# Side-chain replacements in a nanobody against a PadR regulator

The nanobody covered a surface of helices and loops on its target, an Actinomycetes protein containing the N-terminal domain of PadR transcription regulators. This surface combined a hydrophobic patch with exposed backbone and serine hydroxyls.

Target sequence: MRAAILKLLTDRPMHGYEMIQEINERSQQLWKPSPGSVYPTLQLLVDEGLLVATETEGSKKLFELTDQGRAAAAKIETAPWDAIAEGWKEEAPGAVSLRAAVGQLMGAVAQSAHAASAEQQQRIVDIVNNARREIYGVLGEAD

Starting nanobody: QVQLVESGGGLVQPGRSLRLSCAASGYSIAIFDMAWYRQAPGKQRELVASITDVGTTTYADSVKGRFTISRDNGKNTVYLQMNSLKPEDTAVYYCNVEGLIYWGQGTQVTVSS

This is the structural model for those sequences.
Amino acid sequence: MRAAILKLLTDRPMHGYEMIQEINERSQQLWKPSPGSVYPTLQLLVDEGLLVATETEGSKKLFELTDQGRAAAAKIETAPWDAIAEGWKEEAPGAVSLRAAVGQLMGAVAQSAHAASAEQQQRIVDIVNNARREIYGVLGEAD
Amino acid sequence: QVQLVESGGGLVQPGRSLRLSCAASGYSIAIFDMAWYRQAPGKQRELVASITDVGTTTYADSVKGRFTISRDNGKNTVYLQMNSLKPEDTAVYYCNVEGLIYWGQGTQVTVSS
């Protein structure tokens, strides 16, 4: 989180909520940190003398780098959102959804091993086998 | 290929311990805040523990004093030590970068007599 904030503020001063939006956008929607991660880190960086905060309209704080903060930011070779985007650049948005869906299905199947009767387990096996057949049916429709 | 792979789950009796591991590949976890989450059947995924890039930890109230999160940046790995396990701890456990939308398969933990 520290590296992300320092790198963002090399571009311009920002409010904390802008930093969340910028990280999400620069990471191609793969990374959206929570306020509970961002704001405590901002306070730590201010306390270390790397940022200053000024109040703006509506009691919002605008954060900007000090000279020490700019020196610290210059030592960061790779922006954290680039590390995430580079790592996932071969994953299409559809591939992310497929992996999430499979994870949820596997969770349900694992639960059935503990909570389902033998008859229910057999019905679940049949559901999974049918889903596999239907997936191959979809792939067989390929151009 | 970038991955986060959870392991170390299993079936254990109440009061026993498990250690979960989260191995990252394809990128360094050193600059990220890392967290463990769990999802019980029919419930939403919840935060269990977090650790910042500088080692500051936070725990859910339900696990304080029983669970310990740690990281080994040299091994690119995050751990969750789970002591004094209870039936209520039964869930799929996931490791992730805080705020990353991509989730691994998780590791099943079942606490049953």
């Amino acid at each position: 989180m520290r590296a992300a904030i320092l790198k963002l503020l090399t571009d311009r001063p920002m409010h904390g909520y802008e930093m969340i939006q910028e990280i999400n956008e620069r990471s191609q929607q793969l990374w959206k940190p929570s306020p509970g991660s961002v704001y405590p880190t901002l306070q730590l960086l201010v306390d270390e003398g790397l940022l200053v905060a000024t109040e703006t309209e509506g009691s919002k704080k605008l954060f900007e780098l000090t000279d020490q903060g700019r020196a610290a930011a210059a030592k960061i070779e790779t922006a954290p959102w680039d590390a995430i985007a580079e790592g996932w650049k071969e994953e299409a948005p559809g591939a992310v959804s497929l992996r999430a869906a499979v994870g949820q299905l596997m969770g349900a199947v694992a639960q059935s091993a503990h909570a389902a009767s033998a008859e229910q387990q057999q019905r679940i096996v049949d559901i999974v086998n049918n889903a596999r057949r239907e997936i191959y049916g979809v792939l067989g429709e390929a151009d | 290929q970038v991955q986060l792979v959870e392991s170390g789950g299993g079936l254990v009796q109440p009061g026993r311990s498990l250690r979960l591991s989260c191995a990252a590949s394809g990128y360094s976890i050193a600059i990220f805040d890392m967290a463990w989450y769990r999802q019980a059947p029919g419930k939403q995924r919840e935060l269990v523990a977090s650790i910042t890039d500088v080692g500051t930890t936070t725990y859910a109230d339900s696990v304080k004093g029983r669970f310990t999160i740690s990281r080994d940046n040299g091994k690119n790995t995050v751990y969750l030590q789970m002591n004094s396990l209870k039936p209520e701890d039964t869930a799929v456990y996931y490791c992730n970068v805080e705020g990353l939308i991509y989730w691994g398969q998780g590791t099943q933990v079942t606490v049953s007599s």

Binder CDR3 hydrogen-bonded along the target loop from L30 to S34, while binder F32, L100 and Y102 covered a patch formed by target W31, P80, I84 and W88. CDR1 and CDR2 also met the target's N-terminus.

All structures and binding effects described here were predicted, not measured. Each variant was compared with the baseline, the best design up to that point. Numbering is sequential along each chain, with no antibody scheme, and residues belong to the binder unless marked as the target's.

## 1. F32W+D33G

Predicted affinity after F32W+D33G was lower. In CDR1, W32 kept the phenylalanine's contacts with target W31, P80 and I84, but G33 gave up the aspartate's hydrogen bond to target S37 and its contact with target M1. The binder shifted, and I31 left target P80. Either replacement could have been responsible.

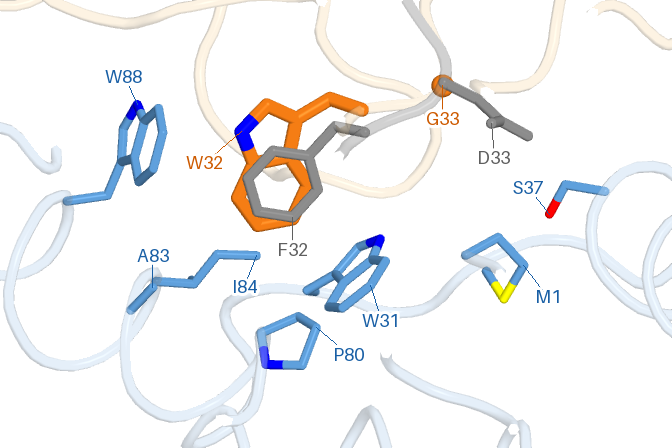
F32W+D33G near target M1, W31, S37, P80 and I84, with old side chains in gray, new ones in orange and target residues in blue. Here and below, any dashes link polar atoms that lie close in one sampled model; the discussion ignores those that don't recur across predictions.

## 2. D53P

Variant D53P had lower computed affinity than the baseline. D53 in CDR2 had rested against target R2, whereas proline made no lasting contact. Removing a negative charge beside the arginine was a plausible cause.

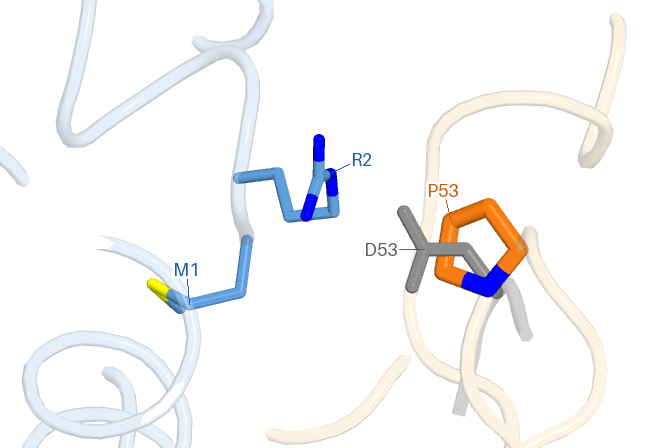
D53P beside target M1 and R2.

## 3. E98V+G99M

The E98V+G99M variant was predicted to bind far worse. In CDR3, E98 had hydrogen-bonded to target W31 and S34, and G99 had paired backbone to backbone with target K32. The variant could not be placed reliably on the target. Loss of the carboxylate, added bulk at the glycine, or both may have disrupted the pairing.

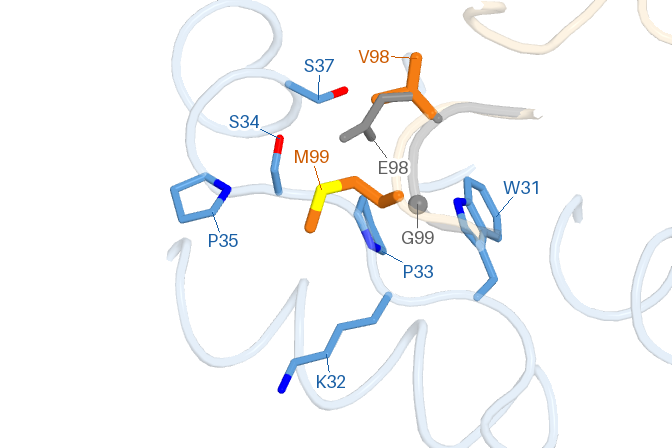
E98V+G99M laid onto the baseline pose, along target W31 to P35 and S37.

## 4. F32W+L100Y

Modelled binding deteriorated after F32W+L100Y. Y100 in CDR3 retained the leucine's packing, reached target L30 and hydrogen-bonded to target W88. W32 kept the same partners as phenylalanine, but I31 again lost target P80. That recurrence suggested crowding by tryptophan, although neither replacement was tested alone.

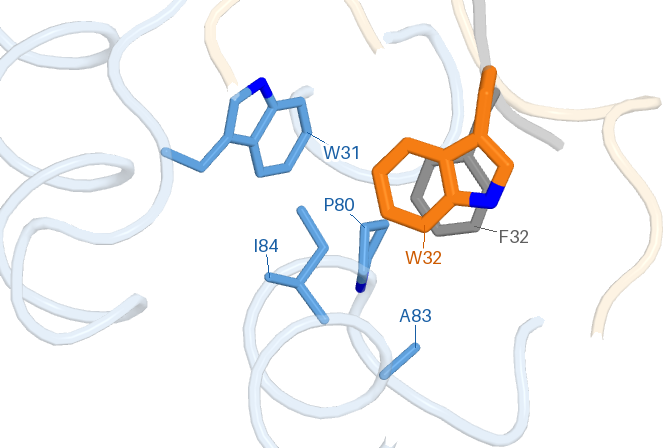
F32W among target W31, P80, A83 and I84.

## 5. G99W

Predicted affinity following G99W was far lower. The glycine had bonded to the backbone of target K32, and with tryptophan no dependable binding arrangement emerged. This close approach of the two chains probably relied on glycine's small size or flexibility.

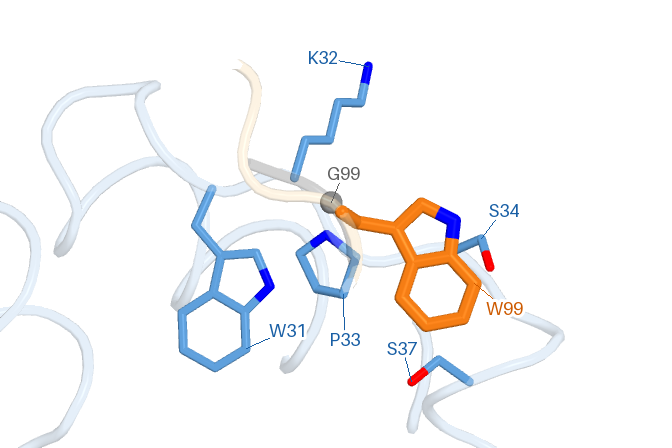
G99W beside target W31, K32, P33 and S34.

## 6. Y27N

Variant Y27N exceeded the baseline in computed affinity and was carried forward. The CDR1 tyrosine had made no stable contact, while asparagine grazed target A83 and G87, and V97 newly settled against target W88. A smaller polar residue may have allowed a closer fit against this helix.

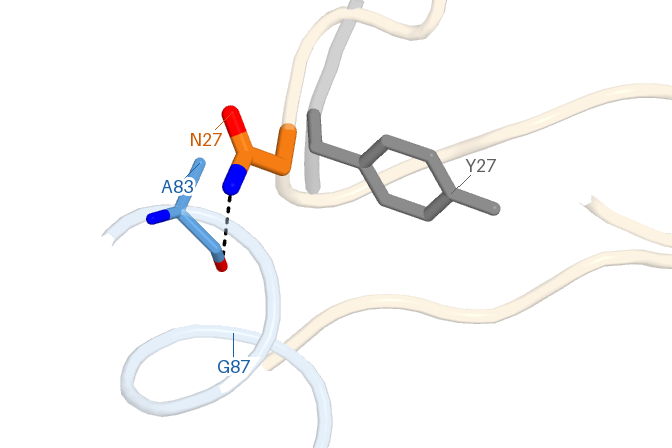
Y27N near target A83 and G87.

## 7. T56W

Predicted binding of the T56W variant was about equivalent to the baseline, so it was not retained. The tryptophan reached from CDR2 to target L44, where threonine had lacked a steady partner. This added hydrophobic contact brought no evident benefit.

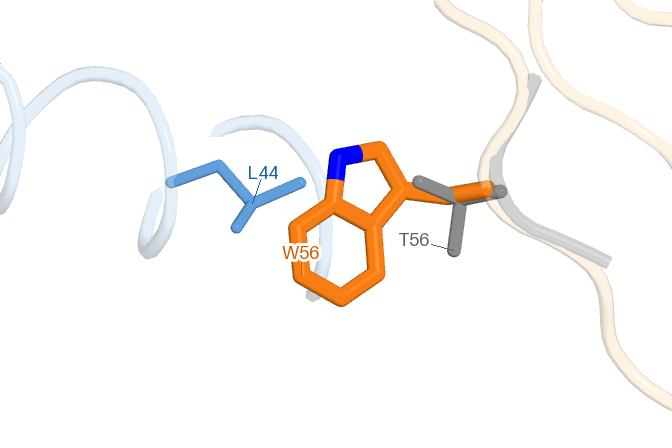
T56W beside target L44.

## 8. D53S+Y102W

Modelled binding weakened after D53S+Y102W. S53 lost the aspartate's contact with target R2, as proline had. In CDR3, Y102 had lain against target L30, W88 and V96, but tryptophan kept only target L30, suggesting a poorer fit for the larger ring. Both losses could have contributed.

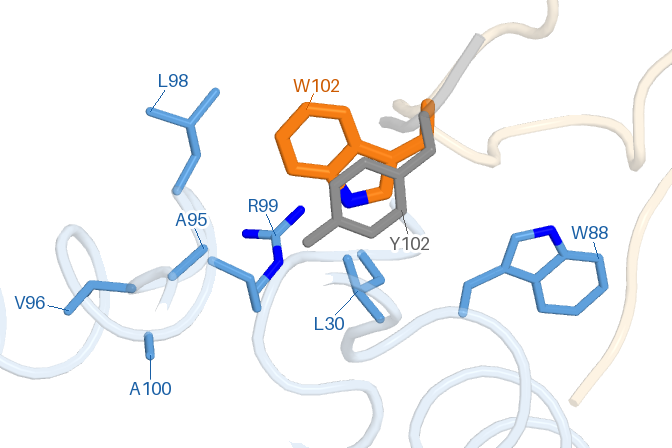
Y102W near target L30, W88 and V96.

## 9. V97E

Affinity following V97E was predicted to be far lower. The CDR3 valine had packed against target W88, whereas glutamate only brushed target I84. Placing a charge at this hydrophobic patch probably carried a heavy desolvation cost.

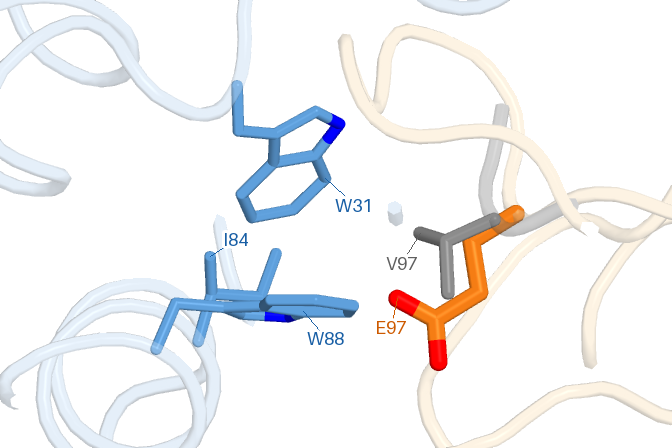
V97E with target W31, I84 and W88.

## 10. D33N+T56W

Variant D33N+T56W had higher computed affinity and became the baseline, keeping Y27N. N33 preserved the hydrogen bond to target S37, which E98 now also bonded, and both W56 and V54 gained contact with target L44. Because T56W alone had been neutral, the gain pointed to D33N, by itself or together with W56. An uncharged amide may have let the E98 carboxylate share the serine more easily.

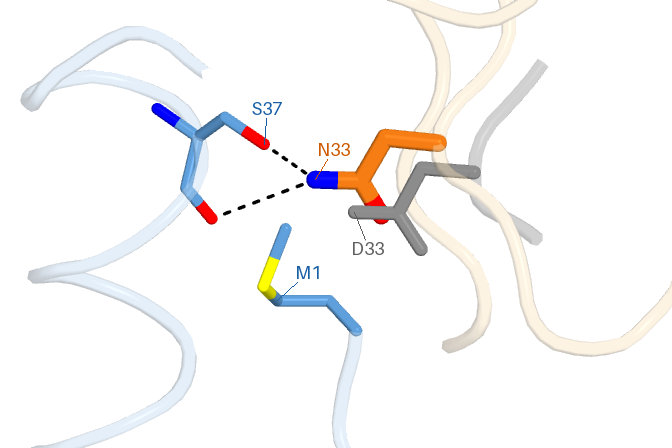
D33N beside target M1 and S37.

## 11. L100A+Y102M

The L100A+Y102M variant was predicted to bind worse. Leucine had packed against target I84 and W88, while alanine only skimmed target L30, W31 and W88. M102 kept target L30 and W88 but exchanged target V96 for A92. Despite new contacts elsewhere, framework V2 lost target G87 and W88, and N27 lost a hydrogen bond to target A83. Reduced hydrophobic coverage was a likely cause.

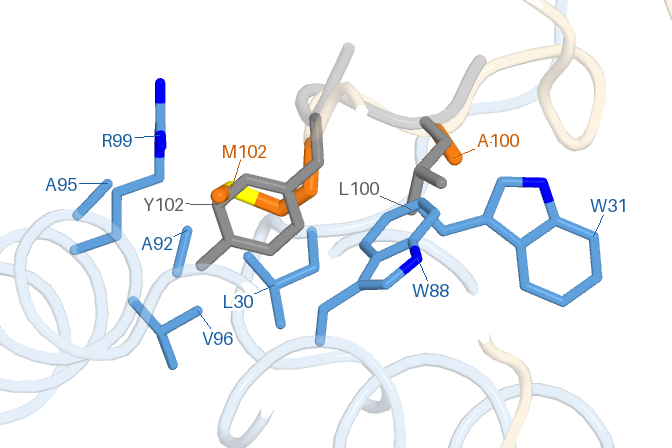
L100A+Y102M among target L30, W31, W88, A92 and V96.

## 12. N33T

Modelled binding remained comparable after N33T, and the baseline kept asparagine. Threonine also hydrogen-bonded to target S37 and packed against it. As the binder shifted, E98 gained packing with target P33 and S34 but lost its bond to target S37, and W56 left target L44. These changes may have offset one another.

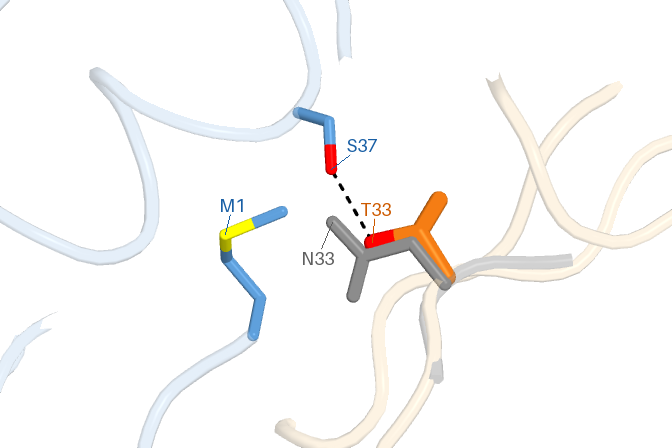
N33T near target M1 and S37, with the earlier binder laid onto the new pose.

## 13. E98K

Predicted affinity fell sharply following E98K. The glutamate had hydrogen-bonded to target S34 and S37, and the lysine variant yielded no trustworthy complex. Lysine reverses the charge and its side chain cannot accept those bonds, which probably removed a central anchor.

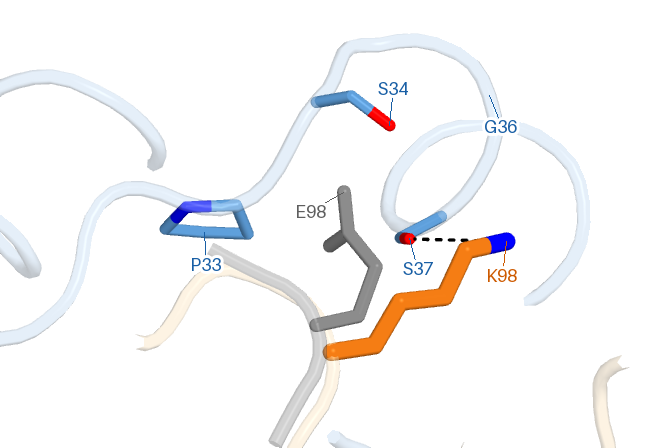
E98K beside target P33, S34, G36 and S37.

## 14. F32Y+G99D

Variant F32Y+G99D fell far below the baseline in computed affinity. Y32 kept its packing and added a hydrogen bond to the backbone of target P80. D99 touched target P33 and bonded to the backbone of target S34, but lost the pairing with target K32. The bonds from N27 to target A83 and from N33 to target S37 also disappeared. The earlier G99W result made glycine loss the likelier cause, without excluding F32Y.

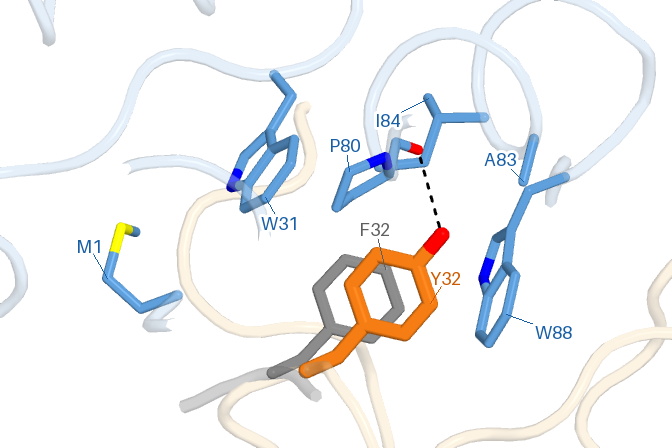
F32Y among target W31, P80 and I84.

## 15. T52S+W56I

The T52S+W56I variant was predicted to bind better, and both CDR2 replacements were carried forward. Position 52 had no persistent contact before or after. I56 lay against target P40, whereas tryptophan had met target L44. The compact, branched side chain may have suited this helix better, but an indirect effect of S52 remained possible.

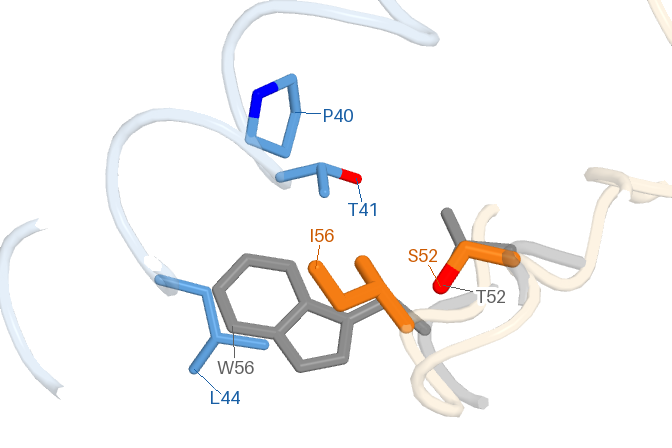
T52S+W56I near target P40, T41 and L44.

## 16. L100P

Modelled binding deteriorated severely after L100P. Leucine had covered target I84 and W88, and the proline variant had no well-defined placement. Proline probably both reduced that packing and distorted the backbone between G99 and I101, which had bonded to target K32 and L30.

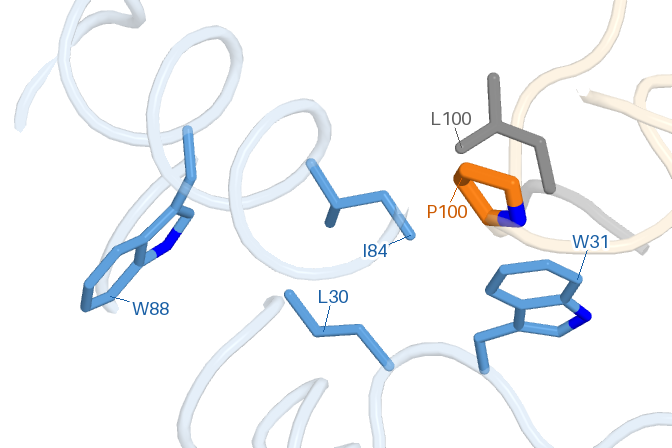
L100P with target L30, W31, I84 and W88.

## The resulting design and the target's preferences

The best design came from variant 15 and carried Y27N+D33N+T52S+T56I relative to the start. Its predicted binding was far better than that of the starting nanobody, and its interface was modelled with confidence.

Final nanobody: QVQLVESGGGLVQPGRSLRLSCAASGNSIAIFNMAWYRQAPGKQRELVASISDVGITTYADSVKGRFTISRDNGKNTVYLQMNSLKPEDTAVYYCNVEGLIYWGQGTQVTVSS

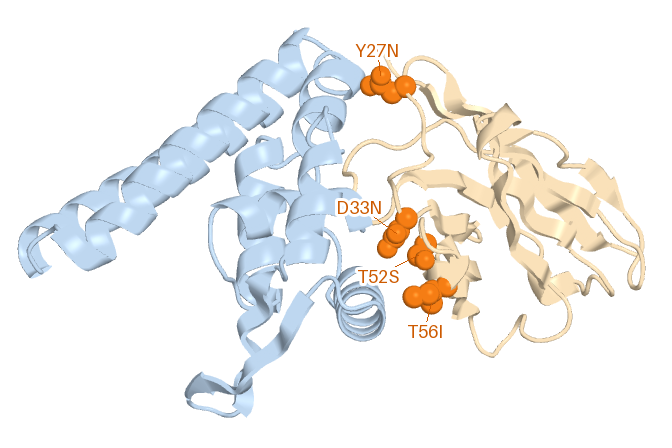
The final complex, with the target in pale blue, the binder in pale orange and side chains that differ from the start as orange spheres.

The predictions favored a CDR3 paired closely with the target's L30 to S34 loop, with glutamate at 98 to accept hydrogen bonds from target S34 and S37, and glycine at 99. Around the target's hydrophobic patch, they favored retaining F32, V97, L100 and Y102. Near the target's N-terminus they favored D53, which in the final design bonded to the backbone of target M1 and R2.

Predicted gains lay around this core: asparagine at 27 beside target A83, a neutral hydrogen-bonding residue at 33 (asparagine or threonine) facing target S37, and isoleucine at 56 against target P40, in combination with serine at 52.

The predictions most strongly disfavored replacing E98 or G99, or introducing glutamate at 97 or proline at 100. Larger aromatics at 32, 100 and 102 appeared only in paired replacements, but all of those variants had weaker predicted binding, even when they added a hydrogen bond.